The target is pantothenate synthetase from Fibrobacterota, an enzyme of vitamin B5 synthesis. The site lies mostly near the start of its chain, where helices, loops and a strand meet. A structure prediction model supplies every structure and binding outcome here; none is measured.

Target sequence: MKIVKNIEELRHELALVKNKGLTVGLVPTMGALHEGHLSLVAASAAQSDYTVVSIFLNPLQFGENEDLDTYPRRLETDAELCAQHGAQLIFAPEASTMYHPEHATFVHNSELEEKYCGKYRPGHFRGVLTVVAKLFLAVEPSKAFFGKKDYQQAALIKNMVRDLNWNIVIELLETSREDSGLARSSRNEYMSAEQRNDAAAIYRGLEAAQKQYENGEREVSTLLELVQKSIKKSSGKLQYLHLVDAQTLLPLKNKVEKPAVILVAAFYGETRLIDNLELGV

The starting design is a 67-residue minibinder that the model cannot place on the target with confidence: SDAEAKKQARLKKMEKRLPELYQEYMDALQAYLEYGDEEGMPTKEDVEEAKDRLMSLYIKYRPVGML

Modelled complex:
């Protein structure tokens, strides 16, 4: 597996690819890869001539009291996994490569960046949008691949592509899950086996809401109550729970009358877990 | 049991073949990118054939949890 750490070398390798008229797929990651990330790599390999995986712990998207220092790091293992799933190049820059000491230009979404997850993680989505924009400019892919687990992130990135006139197709893959239904996340490593089993209550609640929706239930409060009830039976501490328009992420008040998504965040011990489920999409 | 023995043999075959096919593909791709217009070097078709062999093995054996 070829690994490059600076933008000059990255652009040199990709110029060879683009000079041959080959397409480039990008899979942005923070490393510590799990089956969900590797499904994105495989999807890129199937749909693109050349796959770049970025491995970068973006300091701009971590809050002062968040887990930047403790986030799992295993570049050599990640590189082997990427090779096995069809990637050609890893871009693994240091923070000083991405952020000049005088870095002062950022990407914001003025409507959504402070909502839902962003309310509890101020500055997070500015950090996400900024690093993704920088990766898009450095790589210039024809396609970029993201999972639906970070639904708000995916929506914000799609809005950024639309708003900035990028010719990039954003491909979204269904959330990768453990047998219990728990969404796969690099942060699942922080939990005990008991906490991980207990955290399956999130997805069970989402499934219960989905089943009632399929049976004709349209009251927002009724659907959300099923999720809340499931989490309350577990050790989880709910942070937020919203039912929103699937495209705009604007709140639905009384009834689900258009494609929608349930957004949820809960703590199991000190570990914050997010998940979502689409209704009518 | 015969079913378990067949599963283990399939996993072992995939573990051996995937790195070999990946290297064959990467070697062909790199040679094409650098020298693809030169006689005797891999063509775009050769690269795509190597990719198809790799991805076909990947699709065939992916569901058995190779990670």

Each candidate makes its substitutions in the running best binder and is compared with it.

## Candidate 1

Problem: Y25W+M26Q changes neighbors in the binder's first helix, neither with reliable contacts. Is any binding penalty predicted?

Solution: None; the predicted bonus is large, and this becomes the running best. W25 lies against target G86 and Q88, while Q26 touches Q88 and hydrogen-bonds to its backbone. A broad ring beside a polar partner plausibly suits this loop, though the credit cannot be divided.

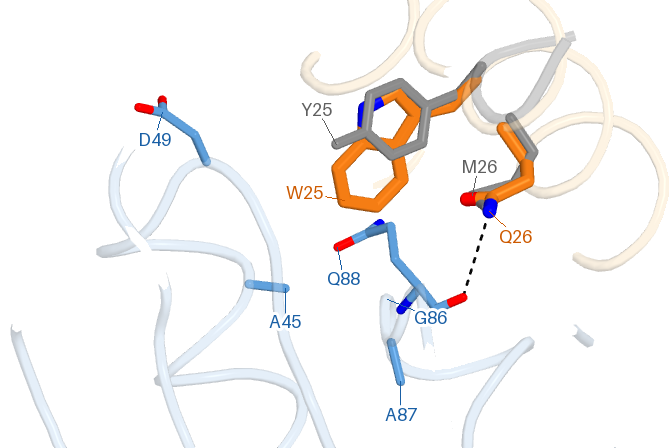
Y25W+M26Q near target G86, A87 and Q88, with old side chains gray, new ones orange and target residues blue. The close-ups each come from a single predicted structure, whose polar contacts are dashed; the text goes by what most predictions agree on, which may be fewer bonds.

## Candidate 2

Problem: Binder Y22 touches target A83 and hydrogen-bonds to the A87 backbone; binder Y58 touches A42 and hydrogen-bonds to H85. Rate Y22F+Y58H for predicted binding: helps, hurts, or neutral?

Solution: Neutral, so the running best stays. The pose shifts, with F22 meeting target Q84 and G86 and H58 only grazing A42. New packing elsewhere, including binder M55 on target A46, may offset the lost hydrogen bonds.

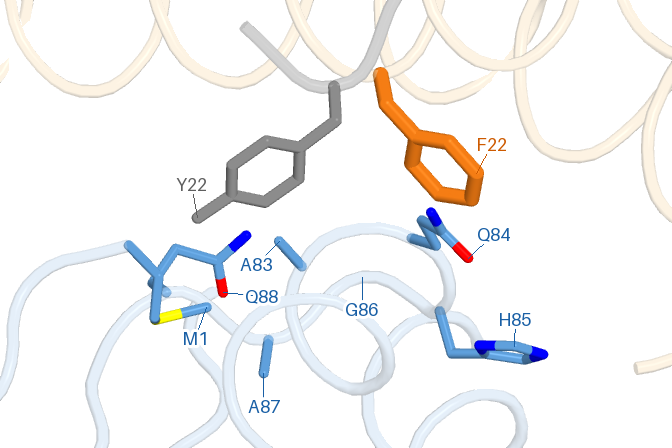
Y22F beside target A83, Q84, G86 and A87.

## Candidate 3

Problem: Binder L33 rests on target V17 and K20, and binder M55 on A45. Would L33E+M55L be expected to raise or lower binding?

Solution: Lower it sharply, most likely. No confident pose remains. Glutamate probably suits the greasy surface of target V17 poorly, but M55L may contribute.

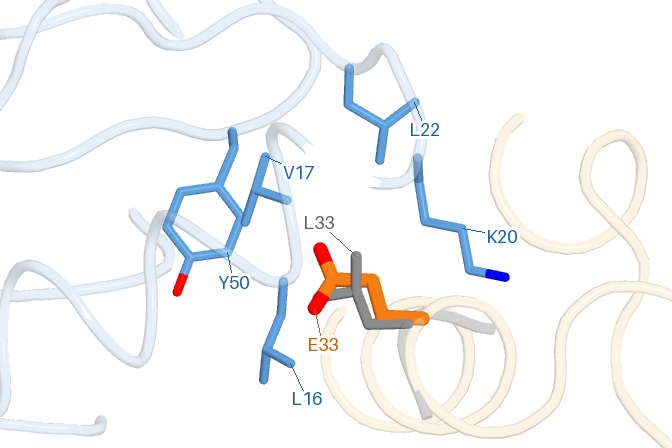
L33E, overlaid on the earlier pose, near target L16, V17 and K20.

## Candidate 4

Problem: Binder Y22 engages target A83 and A87, while the binder's last residue, L67, has no steady partner. How does Y22E+L67F stack up on predicted binding?

Solution: Roughly level, and it is not kept. In a shifted pose, E22 touches target Q84 and F67 finds A46. The tyrosine seems replaceable here, although the new phenylalanine could be compensating.

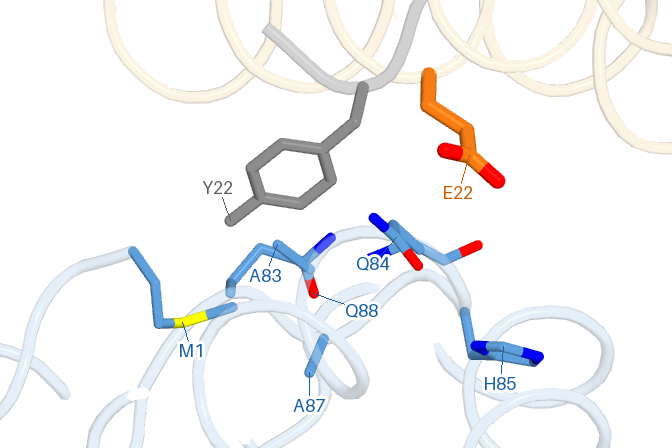
Y22E near target A83, Q84 and A87.

## Candidate 5

Problem: Y22E+L33F replaces the binder tyrosine at target A83 and A87 and the leucine at V17 and K20. Does it strengthen or weaken the modelled complex?

Solution: It weakens it greatly, leaving no reliable pose. Since Y22E is tolerated in candidate 4, suspicion falls on L33F. The rigid ring may not fit where leucine does.

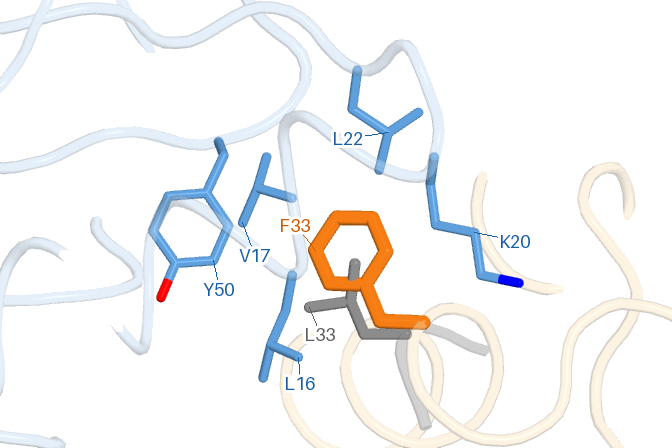
L33F, overlaid on the earlier pose, near target V17, K20 and L22.

## Candidate 6

Problem: Binder G36, in a loop, brushes target K20, and binder M55 touches A45. Would G36Q+M55E help or hurt the predicted interaction?

Solution: Hurt. Q36 still only brushes target K20, E55 has no steady partner, and binder Y58 loses target A42 and H85. A charge facing the target's alanines probably unsettles the second helix, though replacing a flexible glycine could also matter.

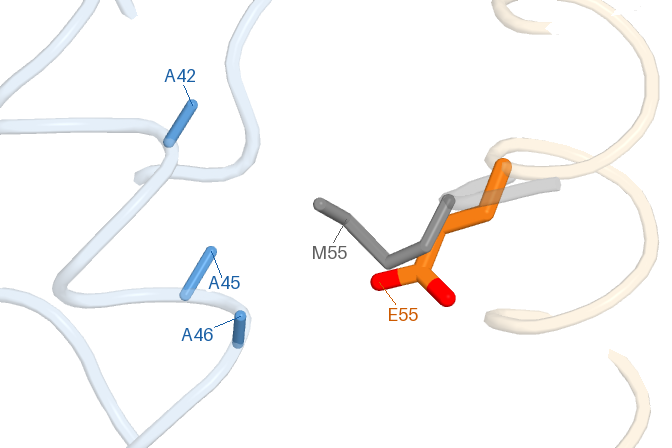
M55E opposite target A42, A45 and A46.

## Candidate 7

Problem: Binder L33 covers target V17 and K20, and binder Y58 contacts A42 and H85. Does the model expect a binding penalty from L33N+Y58V?

Solution: Yes, a large one, with no confident placement. Asparagine offers less nonpolar surface than leucine, and valine lacks tyrosine's reach and hydroxyl. Either loss could be responsible.

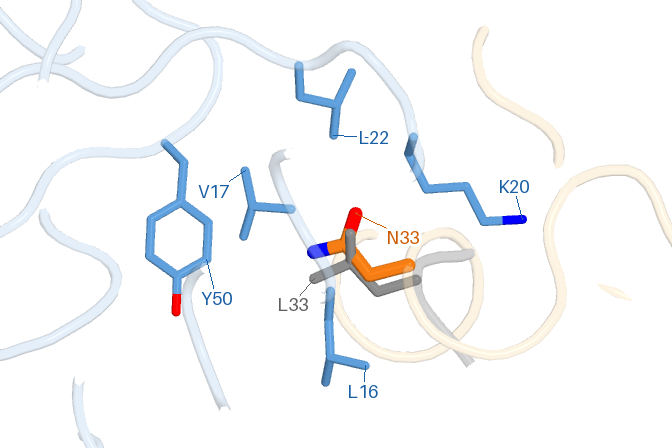
L33N, overlaid on the earlier pose, near target L16, V17 and K20.

## Candidate 8

Problem: Binder Q26 hydrogen-bonds to the target backbone at Q88, and binder K51 does so at A45 and S48. Rate the predicted effect of Q26S+K51L: helps, hurts, or neutral?

Solution: Hurts, badly, and the pose becomes uncertain. Serine may be too short to reach the loop, and leucine's side chain cannot hydrogen-bond. Polar anchoring appears important on at least one of the helices.

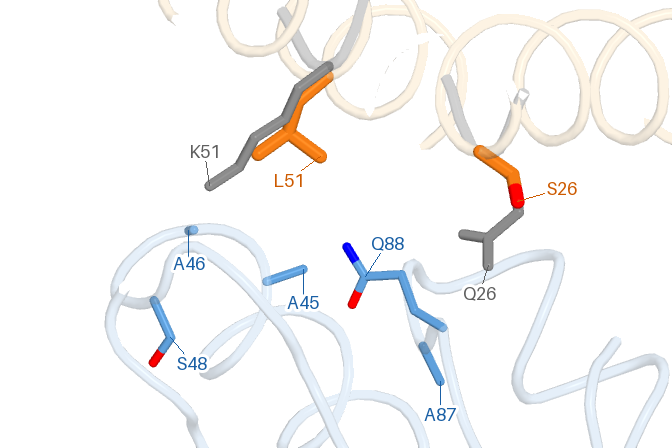
Q26S+K51L near target A45, S48 and Q88.

## Candidate 9

Problem: Binder W25 covers target G86 and Q88, and M66, in the binder's tail, touches E35 and S39. Should W25G+M66L raise or lower predicted binding?

Solution: Lower it substantially. The pose shifts, and neither new residue holds a contact. Glycine removes the whole ring and tends to loosen helices, a likely cause that cannot be separated from M66L.

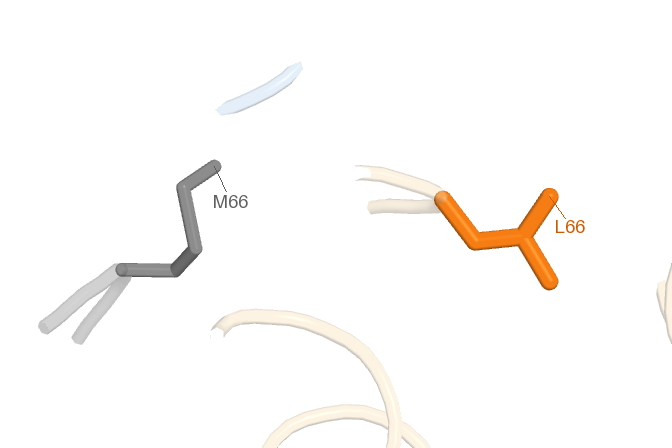
M66L, with the old binder overlaid on the new pose and no target residue close enough to draw.

## Candidate 10

Problem: In the binder's second helix, L54 grazes target G86 and Y61 has no steady contact. How does L54F+Y61W compare with the running best on predicted binding?

Solution: Far ahead, and it becomes the running best. F54 settles on target G86, W61 reaches H85, and binder M55 now meets A46. Glycine leaves its backbone exposed, so a flat ring can plausibly lie close against it. The larger ring of tryptophan may likewise close a gap.

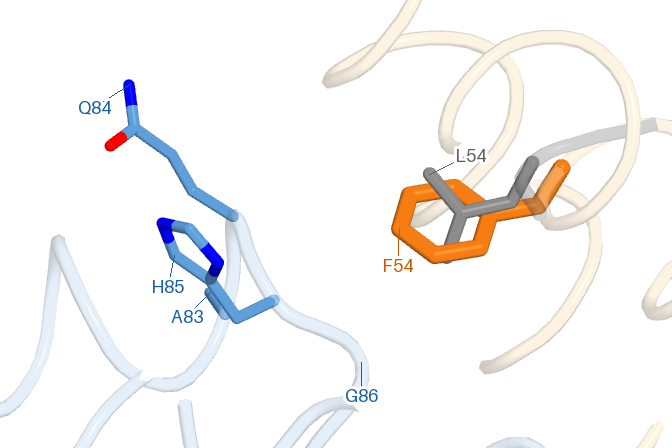
L54F beside target H85 and G86.

## Candidate 11

Problem: Binder K51 hydrogen-bonds to the target backbone at A45 and S48; binder Y58 touches A42 and hydrogen-bonds to H85. Is K51R+Y58F predicted to strengthen or weaken the complex?

Solution: Weaken it. R51 keeps the bond to target S48 and forms a salt bridge with D49, but loses A45, and binder E48 now sits near the like-charged D49. F58 keeps its packing without the hydrogen bond, while binder W61 leaves target H85. These costs apparently outweigh the salt bridge.

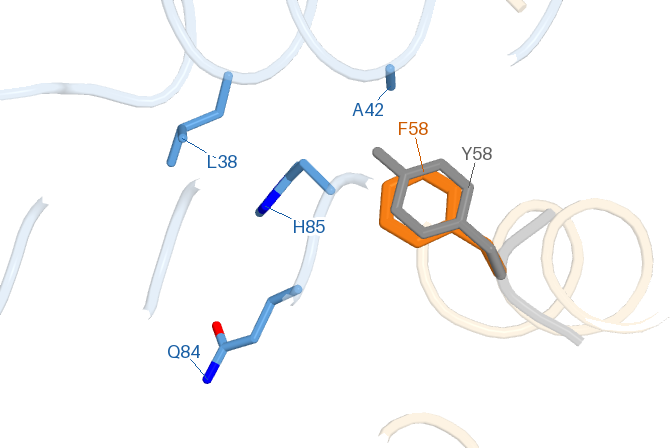
Y58F near target A42 and H85.

## Candidate 12

Problem: Binder L29 packs against target Y50 and Q88, and binder M55 against A46. Would L29E+M55S help or hurt the modelled interaction?

Solution: Hurt. E29 retains both partners and adds a hydrogen bond to target Q88, while S55 loses steady contact. Lost packing at 55, or the cost of partly burying a charge at 29, may explain the decline.

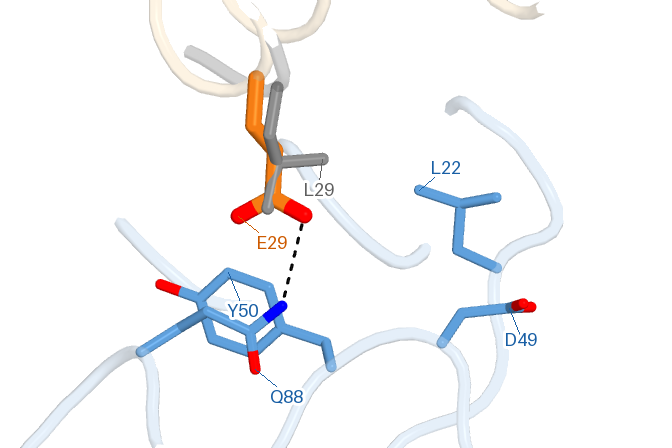
L29E beside target Y50 and Q88.

## Candidate 13

Problem: Binder Y22 touches target A83 and G86 and hydrogen-bonds to the A87 backbone; binder F54 also lies on G86. Any predicted binding penalty from Y22F+F54L?

Solution: Yes, a heavy one. F22 keeps its packing but not the hydrogen bond, and L54 has no steady partner. Y22F is tolerated in candidate 2, albeit in a different pose, so losing the ring at 54 is the likelier cause.

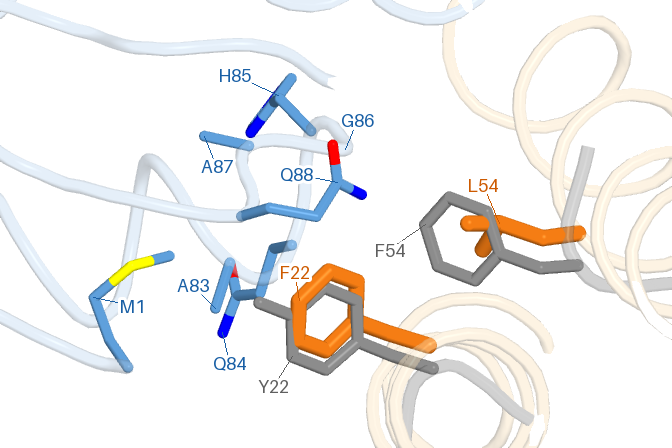
Y22F+F54L around target A83, G86 and A87.

## Candidate 14

Problem: Binder F54 rests on target G86, and R62, just past the second helix, hydrogen-bonds to target S39. For predicted binding, does F54M+R62I rate as helpful, harmful or neutral?

Solution: Harmful. M54 touches target Q84 instead of G86, and I62 has no lasting contact. Flexible methionine may be a poor stand-in for a flat ring, and isoleucine cannot supply arginine's hydrogen bond.

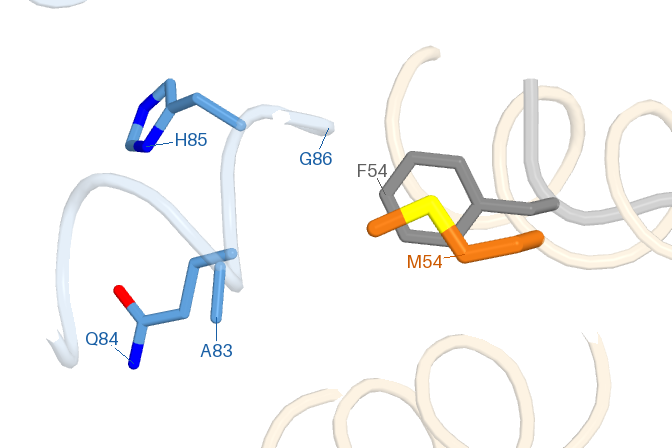
F54M near target Q84 and G86.

## Candidate 15

Problem: Binder W25 lies on target G86 and Q88, while binder Q30 skims K2. Would W25T+Q30W be expected to raise or lower binding?

Solution: Lower it, most likely. Neither new side chain makes a steady contact. Threonine is probably too small to cover the loop, and a tryptophan at 30 does not make up for it.

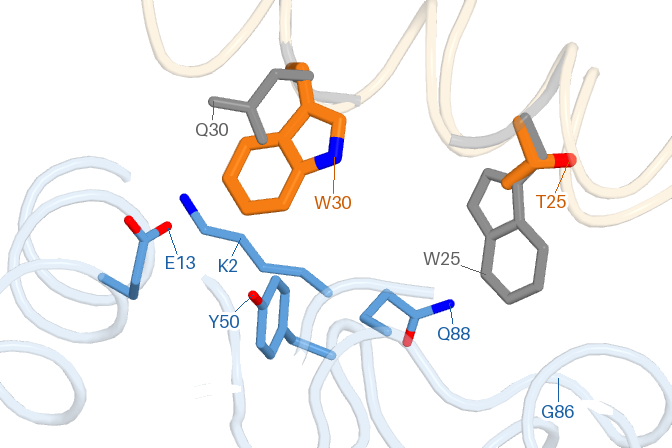
W25T+Q30W near target K2, G86 and Q88.

## Candidate 16

Problem: Binder L29 spans target Y50 and Q88, and binder F54 covers G86. Where does L29V+F54L stand against the running best on predicted binding?

Solution: Far behind. The shorter V29 keeps only target Y50, L54 loses G86, and binder W61 slips off H85. Both candidates carrying F54L fall steeply, which supports a role for the ring without clearing L29V.

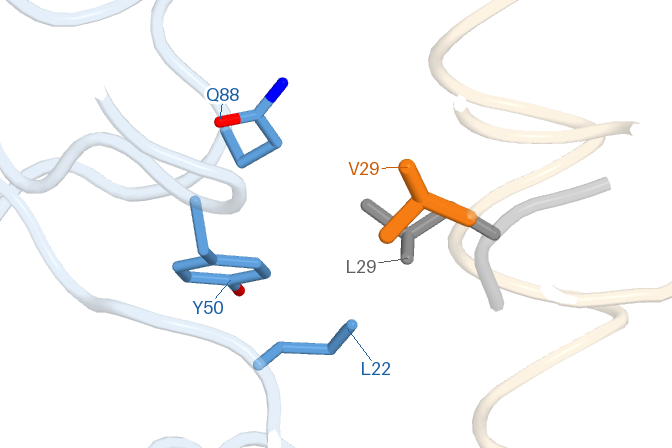
L29V near target Y50 and Q88.

## Candidate 17

Problem: Binder F54 sits on target G86, and binder Y58 on A42 and H85. Does F54N+Y58T strengthen or weaken the predicted complex?

Solution: It weakens it. The pose shifts, N54 has no steady partner, and T58 just grazes target Q84. These small polar side chains probably cannot fill the space that the rings leave.

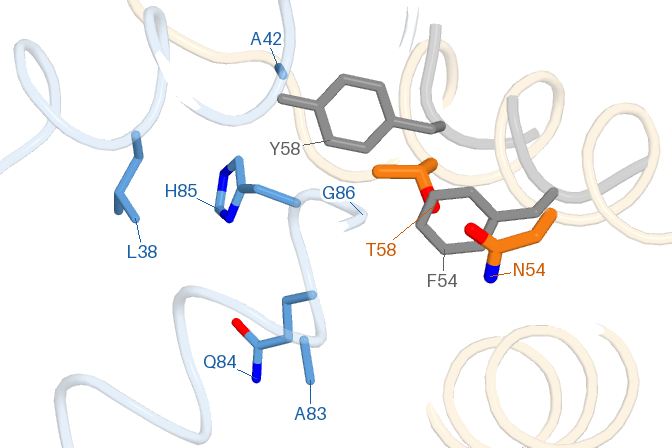
F54N+Y58T near target A42, Q84, H85 and G86.

## What this target wants

The best design overall is candidate 10, which carries Y25W+M26Q+L54F+Y61W. It is predicted to bind far better than the start, with a confidently modelled interface.

Final sequence: SDAEAKKQARLKKMEKRLPELYQEWQDALQAYLEYGDEEGMPTKEDVEEAKDRFMSLYIKWRPVGML

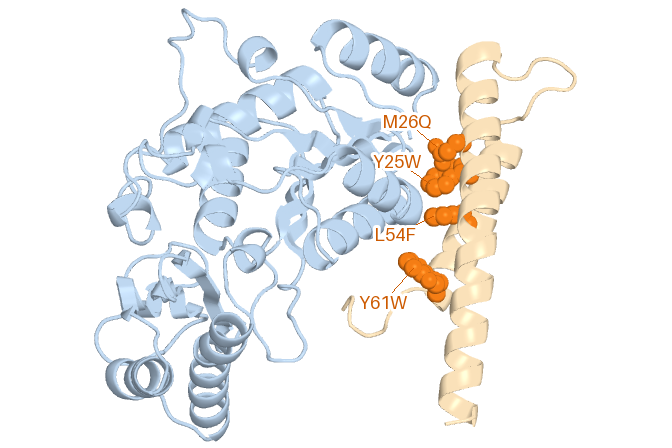
The final complex, with the target pale blue, the binder pale orange and side chains that differ from the start as orange spheres.

The predictions favor aromatic side chains around target H85 to Q88: binder W25 and F54 over G86, and Y58 and W61 against H85. Beside them, they favor leucine at binder 33 for target L16, V17 and K20, leucine at 29 for Y50 and Q88, and methionine at 55 for A46.

Long polar side chains complete the modelled interface, with binder Q26 against target Q88, K51 bonding to the A45 and S48 backbone, and R62 to S39. Binder Y22 also bonds to the target backbone, but appears more negotiable.

The predictions disfavor shrinking the rings at 25 and 54, replacing L33, and putting charged or small polar residues at 55. An added salt bridge or hydrogen bond does not guarantee a predicted gain when other contacts are lost. Because substitutions come in pairs, each single-position preference remains an inference.